Client: The target is an HTH luxR-type domain-containing protein from Bacillota, possibly just one domain of it: MENTKNLSPAERSVFELYVKGHTAKEIANILCLSINTIKTHNKRIYMKLNVSSREELLHYINRLKEIGIDDFDGQKILRADELLKS

The starting design is a 77-residue minibinder: SEARARAAAAGRRYFAAKLRERYRRNQRIVRSDSHLSPAVKRALLRLVERRYRRRRRQVAQMPYEQLLEAYRRALQQ

Computed backbone of the complex, before any changes:
Amino acid sequence: MENTKNLSPAERSVFELYVKGHTAKEIANILCLSINTIKTHNKRIYMKLNVSSREELLHYINRLKEIGIDDFDGQKILRADELLKS
Amino acid sequence: SEARARAAAAGRRYFAAKLRERYRRNQRIVRSDSHLSPAVKRALLRLVERRYRRRRRQVAQMPYEQLLEAYRRALQQ
Repeated sequence: MENTKNLSPAERSVFELYVKGHTAKEIANILCLSINTIKTHNKRIYMKLNVSSREELLHYINRLKEIGIDDFDGQKILRADELLKS
Repeated sequence: SEARARAAAAGRRYFAAKLRERYRRNQRIVRSDSHLSPAVKRALLRLVERRYRRRRRQVAQMPYEQLLEAYRRALQQ
């Protein structure tokens, strides 16, 4: 996504785990990082995506899913059956 | 042949119309949201528009055999 392309590799990893539905605590465990490190990444993600809280980030993610914006590099070649996907 | 070219043109018009309908729907979803800030709405609308433009280009550039197969499948639904 345009806004998510500005995320650092660490921030992108955190963001993508939120997209998969993980909590901050689960993300810390998955990435073998402290919860304080995840909170630091969260704040940077919020700033870069123009959201002000985890609640707004999760709502933003839900809208992305609803409108079908799920390709993160924008170079995916569509199969014929994907032309009408949301 | 000319028949295949005409069918491909019809298929391109069909998919362009369907893409436009989905584009308008996705715009309405974002614009009507009562929880998103104006800044977030602008960012999402830019993503919706860029995806729409990309898909329109892909339809326009799709080889006619691939387009005709997609069109045939779509009409069977």

Where do they meet?

Consultant: The binder's first two helices and their connecting loop cover target His59, Tyr60, Arg63, Leu64 and Ile67, while all three helices reach the target's C-terminal stretch, around Leu78 to Leu84. All structures and binding effects here are computed predictions, not experimental results.

Client: Taking the best design so far as the parent sequence each time, what does R22K+V40A do?

Consultant: Predicted binding is about the same, so the parent sequence stays. Lys22 still hydrogen-bonds to the target backbone around Leu84, while Ala40 only grazes target Tyr60, where valine packs.

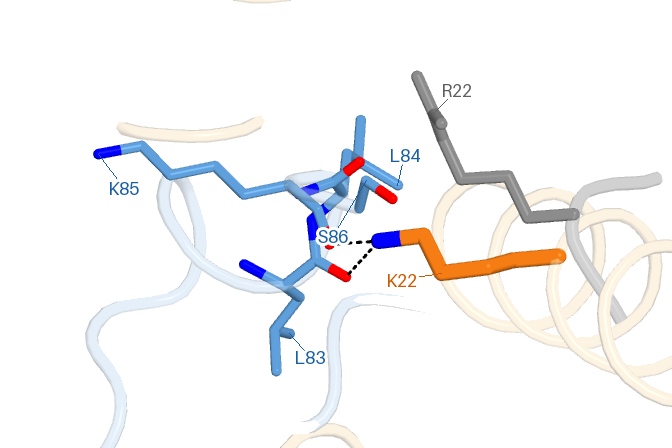
R22K beside target Leu83 to Ser86, with the old side chain gray, the new one orange and target residues blue. The close-ups each come from a single predicted structure, whose polar contacts are dashed; the text goes by what most predictions agree on, which may be fewer bonds.

Client: And L36K+V48N?

Consultant: This variant is predicted to weaken binding and is dropped. It has no reliable pose to inspect. The parent's Leu36 rests against target His59 and Arg63, so lysine may be repelled there, though V48N could also contribute.

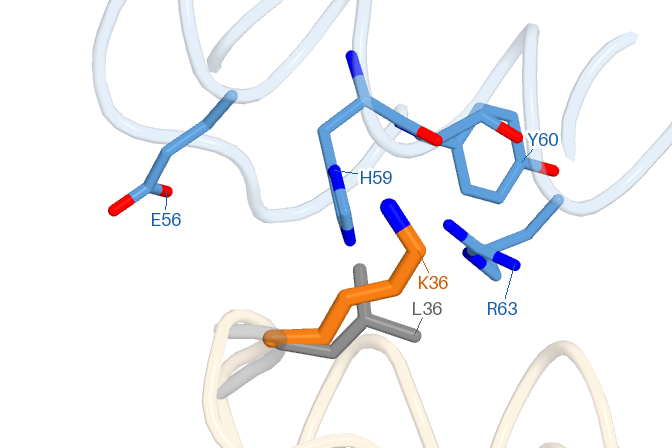
L36K overlaid on the parent's pose, near target His59, Tyr60 and Arg63.

Client: What about R46A+R51Q?

Consultant: The pair is predicted to strengthen binding and enters the parent sequence. Gln51 keeps arginine's packing against target Ile69 but loses its hydrogen bond to target Gly68, and binder Val48 now meets target Ile67. Position 46 has no lasting contact either way, so the contacts hardly explain the gain.

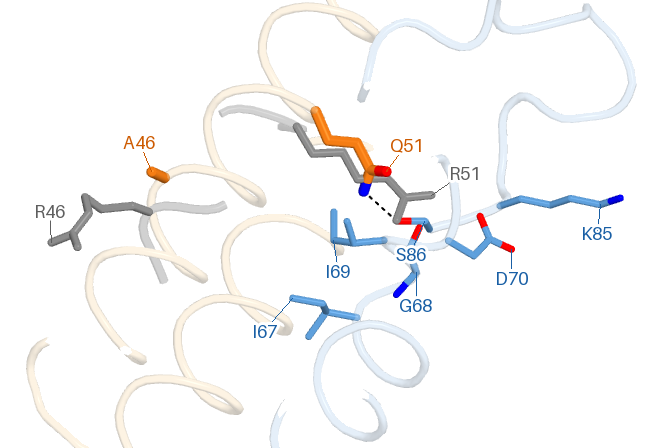
R51Q and R46A with target Ile67 to Asp70, Lys85 and Ser86.

Client: How does R25L+Q58L+R73L fare?

Consultant: Binding is predicted to hold level, and the variant is set aside. Leu58 trades glutamine's contacts with target Lys76 and Leu78 for hydrophobic packing against target Leu83. Both arginines only brush the target, and their replacements find no regular partner.

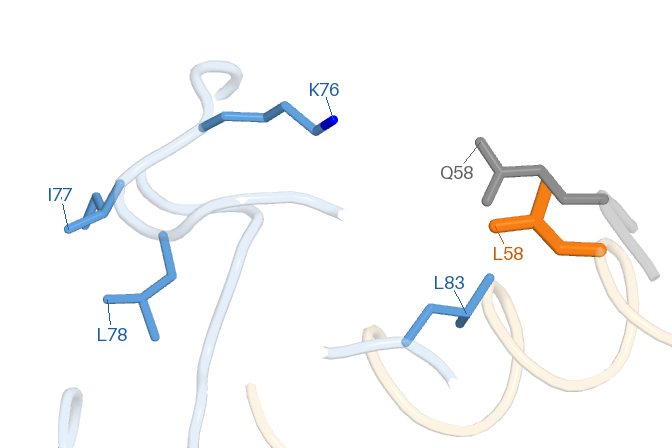
Q58L with target Lys76, Ile77, Leu78 and Leu83.

Client: And L47E+A70Y?

Consultant: Little change in binding is predicted, so neither is kept. Glu47 stays against target Ile69 but brings its negative charge near target Asp71, and Tyr70 loses alanine's contact with target Ala80. New contacts, such as binder Leu19 against target Leu83, may compensate.

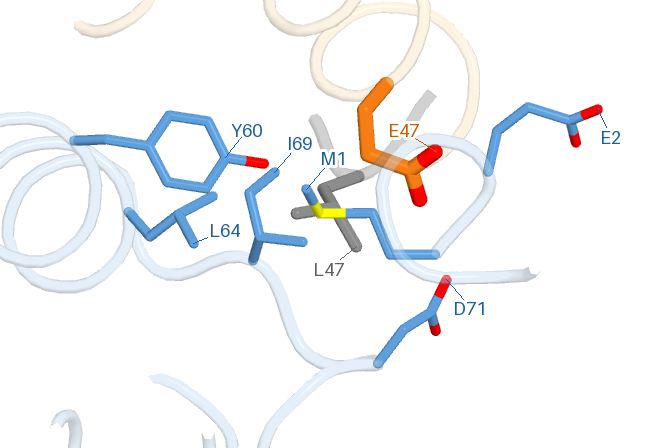
L47E with target Met1, Tyr60, Ile69 and Asp71.

Client: What happens with D33P+V48I+R73E?

Consultant: They are predicted to weaken binding and are discarded. Binder Asp33 hydrogen-bonds to target His59 and forms a salt bridge with target Arg63; proline does neither, which is the likeliest cause. Ile48 touches target Ile67 as valine does, and position 73 is peripheral.

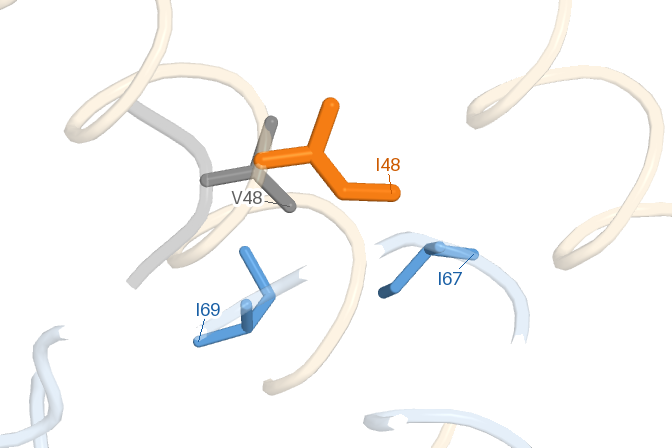
V48I beside target Ile67 and Ile69.

Client: What of L36D+Q51I+Q58M+A70L?

Consultant: Binding is predicted to weaken sharply, so the parent sequence stands. No dependable pose emerges. Asp36 puts a charge where leucine lies against target His59, and Met58 cannot reproduce glutamine's hydrogen bond to the backbone of target Lys76, but the four effects cannot be separated.

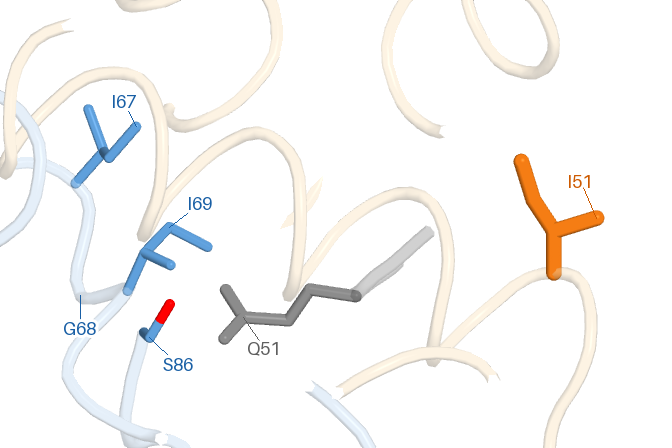
Q51I overlaid on the parent's pose, near target Ile67, Gly68 and Ile69.

Client: And H35R+V40A?

Consultant: This variant is predicted to strengthen binding and becomes the parent sequence. Arg35 and Ala40 keep their predecessors' target partners, His59 and Tyr60. Binder Ser37 gains a hydrogen bond to the backbone of target Asn50, perhaps because the loop settles differently. V40A brings no gain alongside R22K, so it cannot simply take the credit.

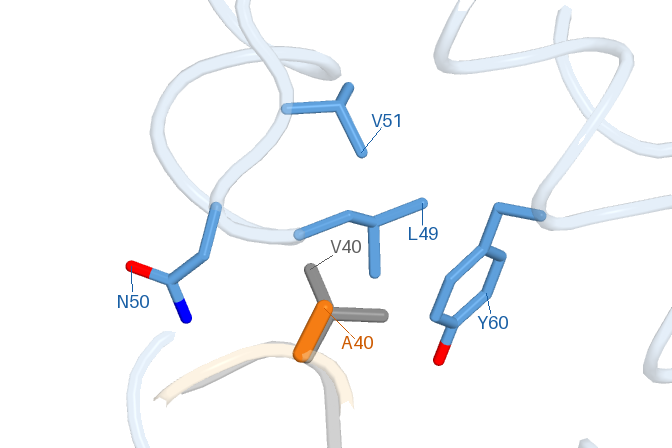
V40A with target Leu49, Asn50, Val51 and Tyr60.

Client: What does N26L+R55I do?

Consultant: It is predicted to weaken binding and is left behind. Leu26 touches target Ile67 without asparagine's hydrogen bond, and position 55 moves from target Leu78 to Ile77. The binder also shifts and loses the salt bridge from its Arg54 to target Asp71, which may be part of the cost.

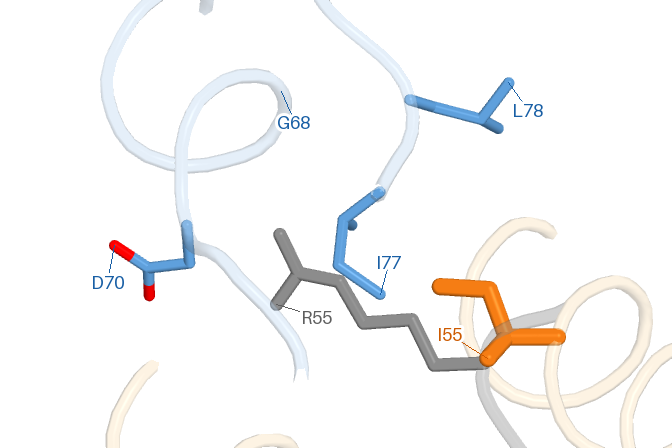
R55I with target Gly68, Asp70, Ile77 and Leu78.

Client: How about D33Y+A46R+R73W?

Consultant: A large loss of binding is predicted, and none is retained. The pose is too uncertain to read. Binder positions 46 and 73 contribute little contact in the parent, so suspicion falls on bulky, neutral Tyr33, which cannot replace aspartate's charge pairing with target Arg63.

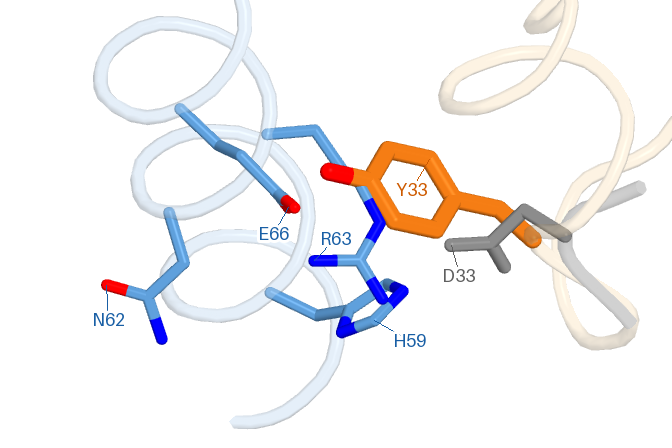
D33Y overlaid on the parent's pose, near target His59, Asn62, Arg63 and Glu66.

Client: And A40Q+L47I?

Consultant: These mutations are predicted to weaken binding, so both go. Gln40 loses alanine's packing against target Tyr60, and Ile47 loses leucine's against target Ile69 and Phe72. The binder moves, and its Ser37 releases target Asn50. Glutamine may be too long, or isoleucine's branching awkward.

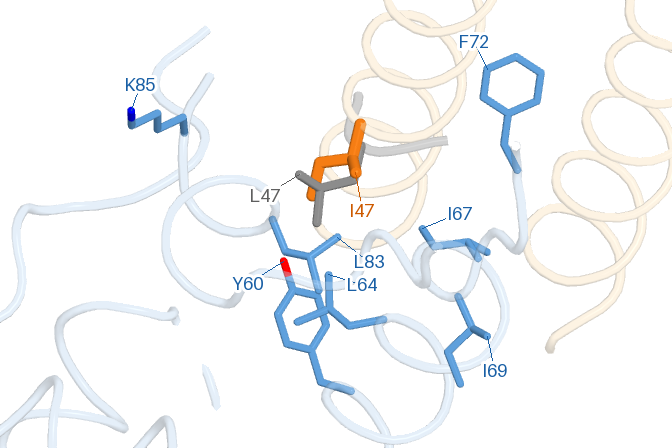
L47I with target Tyr60, Leu64, Ile69 and Phe72.

Client: What comes of A43N+V48A+M62F?

Consultant: Together they are predicted to strengthen binding, and all join the parent sequence. Where alanine only skims target Tyr60, Asn43 hydrogen-bonds to it and to the backbone of target Lys48. The broad Phe62 ring extends methionine's contact with target Ala80 to Arg79 and Leu83. Either could help, while binder position 48 remains marginal.

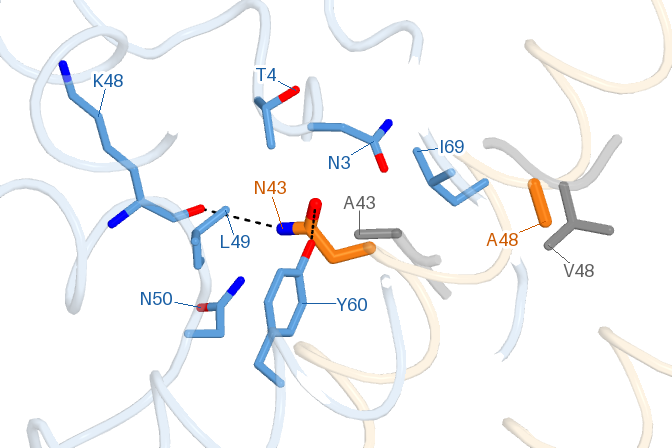
A43N and V48A with target Lys48, Asn50, Tyr60 and Ile69.

Client: And N26K+A39R+V59A+F62E?

Consultant: Predicted binding weakens, and the variant is dropped. Lys26 and Arg39 retain the old target partners, Ile67 and Asn50. However, Ala59 and Glu62 give up the packing of valine and phenylalanine against target Leu83, suggesting that this patch needs hydrophobic cover. Binder Gln51 and Arg55 also lose their bonds to target Asp70.

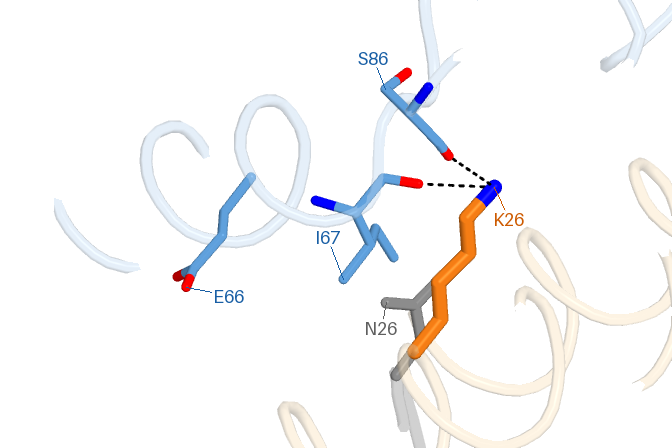
N26K with target Glu66, Ile67 and Ser86.

Client: What about N26A+A39G+Q66E+R73Q?

Consultant: This set is predicted to strengthen binding and is carried forward. Binder Glu66 keeps glutamine's hydrogen bond to the backbone of target Ala80 and adds packing there. Ala26 loses its hydrogen bond to target Ile67 but still touches it, now joined by binder Leu44. Gly39 and Gln73 scarcely reach the target, and no single mutation clearly explains the gain.

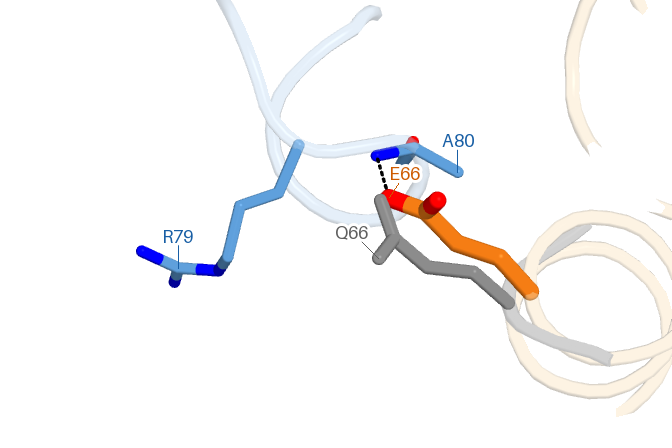
Q66E beside target Arg79 and Ala80.

Client: How does R22K+L44I+L67I compare?

Consultant: It is predicted to leave binding essentially unchanged and is not adopted. Lys22 loses arginine's hydrogen bond to target Leu84. Ile44 lets go of target Ile67 but holds target Tyr60 and Leu64, which may suffice. Binder position 67 stays off the interface.

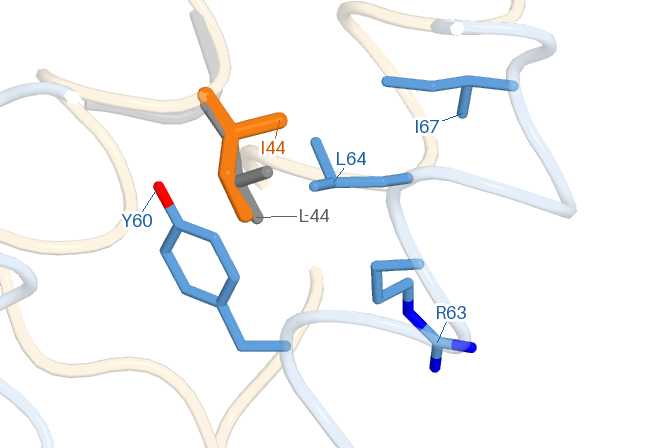
L44I with target Tyr60, Arg63, Leu64 and Ile67.

Client: And L36Q+A40V+Q51E?

Consultant: These are predicted to weaken binding greatly, so the parent sequence stays. Binder Gln51 by now hydrogen-bonds to the target backbone at Gly68, Asp70 and Asp71. Glutamate loses those bonds, lacks an amide donor and sits near the like charge of target Asp70, a plausible penalty. Gln36 also loses leucine's contact with target Tyr60, which Val40 still touches.

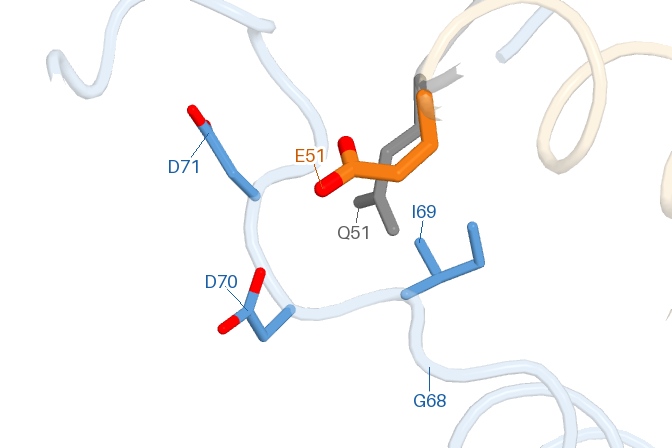
Q51E with target Gly68 to Asp71.

Client: What does L19K+R56L give?

Consultant: No real difference in predicted binding, and neither is taken up. Unlike the loosely touching leucine, Lys19 hydrogen-bonds to target Leu83 and Ser86, but binder Lys18 and Arg22 lose hold of target Leu84, possibly cancelling the benefit. Position 56 has no stable contact before or after.

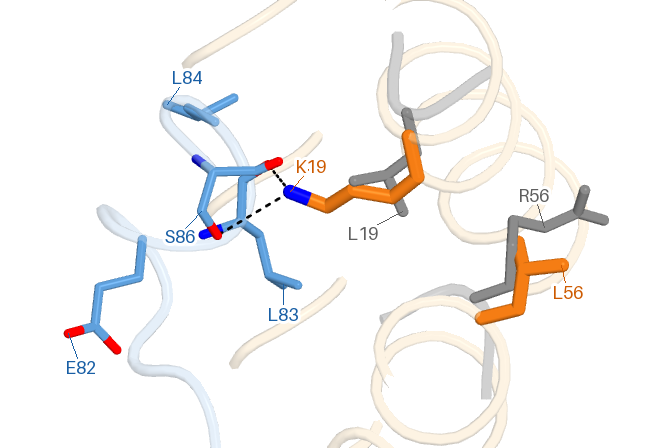
L19K and R56L with target Glu82, Leu83, Leu84 and Ser86.

Client: And R22E+L44K+R54K+A70V?

Consultant: The variant is predicted to weaken binding severely and is rejected. Without a trustworthy pose, only the old contacts offer clues. Lys44 puts a charge where leucine nestles among target Tyr60, Leu64 and Ile67. The other mutations may disturb contacts with target Leu84, Asp71 and Ala80.

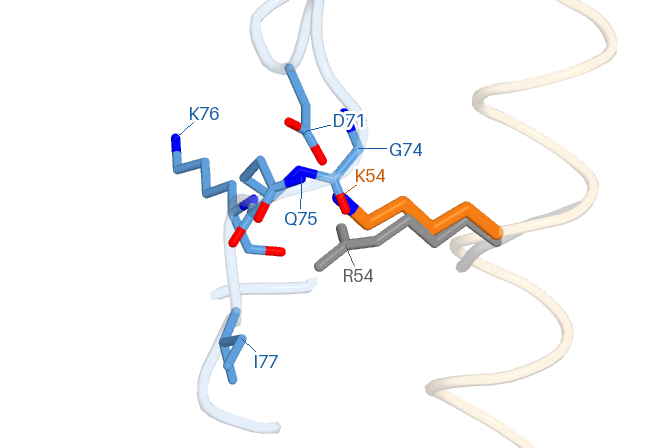
R54K overlaid on the parent's pose, near target Asp71, Gly74 and Lys76.

Client: Which design is best overall?

Consultant: The one combining R46A+R51Q, H35R+V40A, A43N+V48A+M62F and N26A+A39G+Q66E+R73Q. It has a confidently modelled interface and is predicted to bind far better than the start: SEARARAAAAGRRYFAAKLRERYRRAQRIVRSDSRLSPGAKRNLLALAERQYRRRRRQVAQFPYEELLEAYRQALQQ

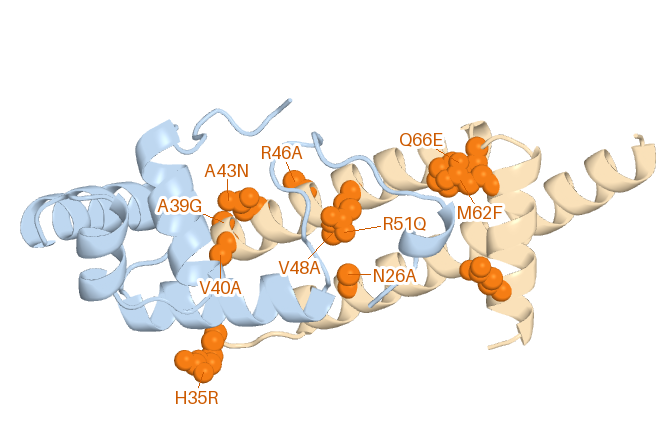
The final complex, with the target pale blue, the binder pale orange and side chains that differ from the start as orange spheres.

Client: So what does this target want from a binder?

Consultant: The mutations come in groups, so individual preferences are inferences. Along the target helix from His59 to Ile67, the predictions favor aspartate at binder position 33, leucine at 36, a small residue at 40 and hydrophobic side chains at 44 and 47, with Arg35 pairing with target Glu55. For the target loop around Asp70 and Asp71, they favor a neutral hydrogen-bonding Gln51 and positive Arg54 and Arg55. Target Ala80 and Leu83 suit nonpolar cover from binder Phe62 and Val59.

The predictions argue against replacing binder Asp33, placing polar or charged residues at 36, burying a charge at 44, or putting an acid at 51 or 62. They also suggest that a new hydrogen bond is worth little if neighboring contacts are lost in exchange.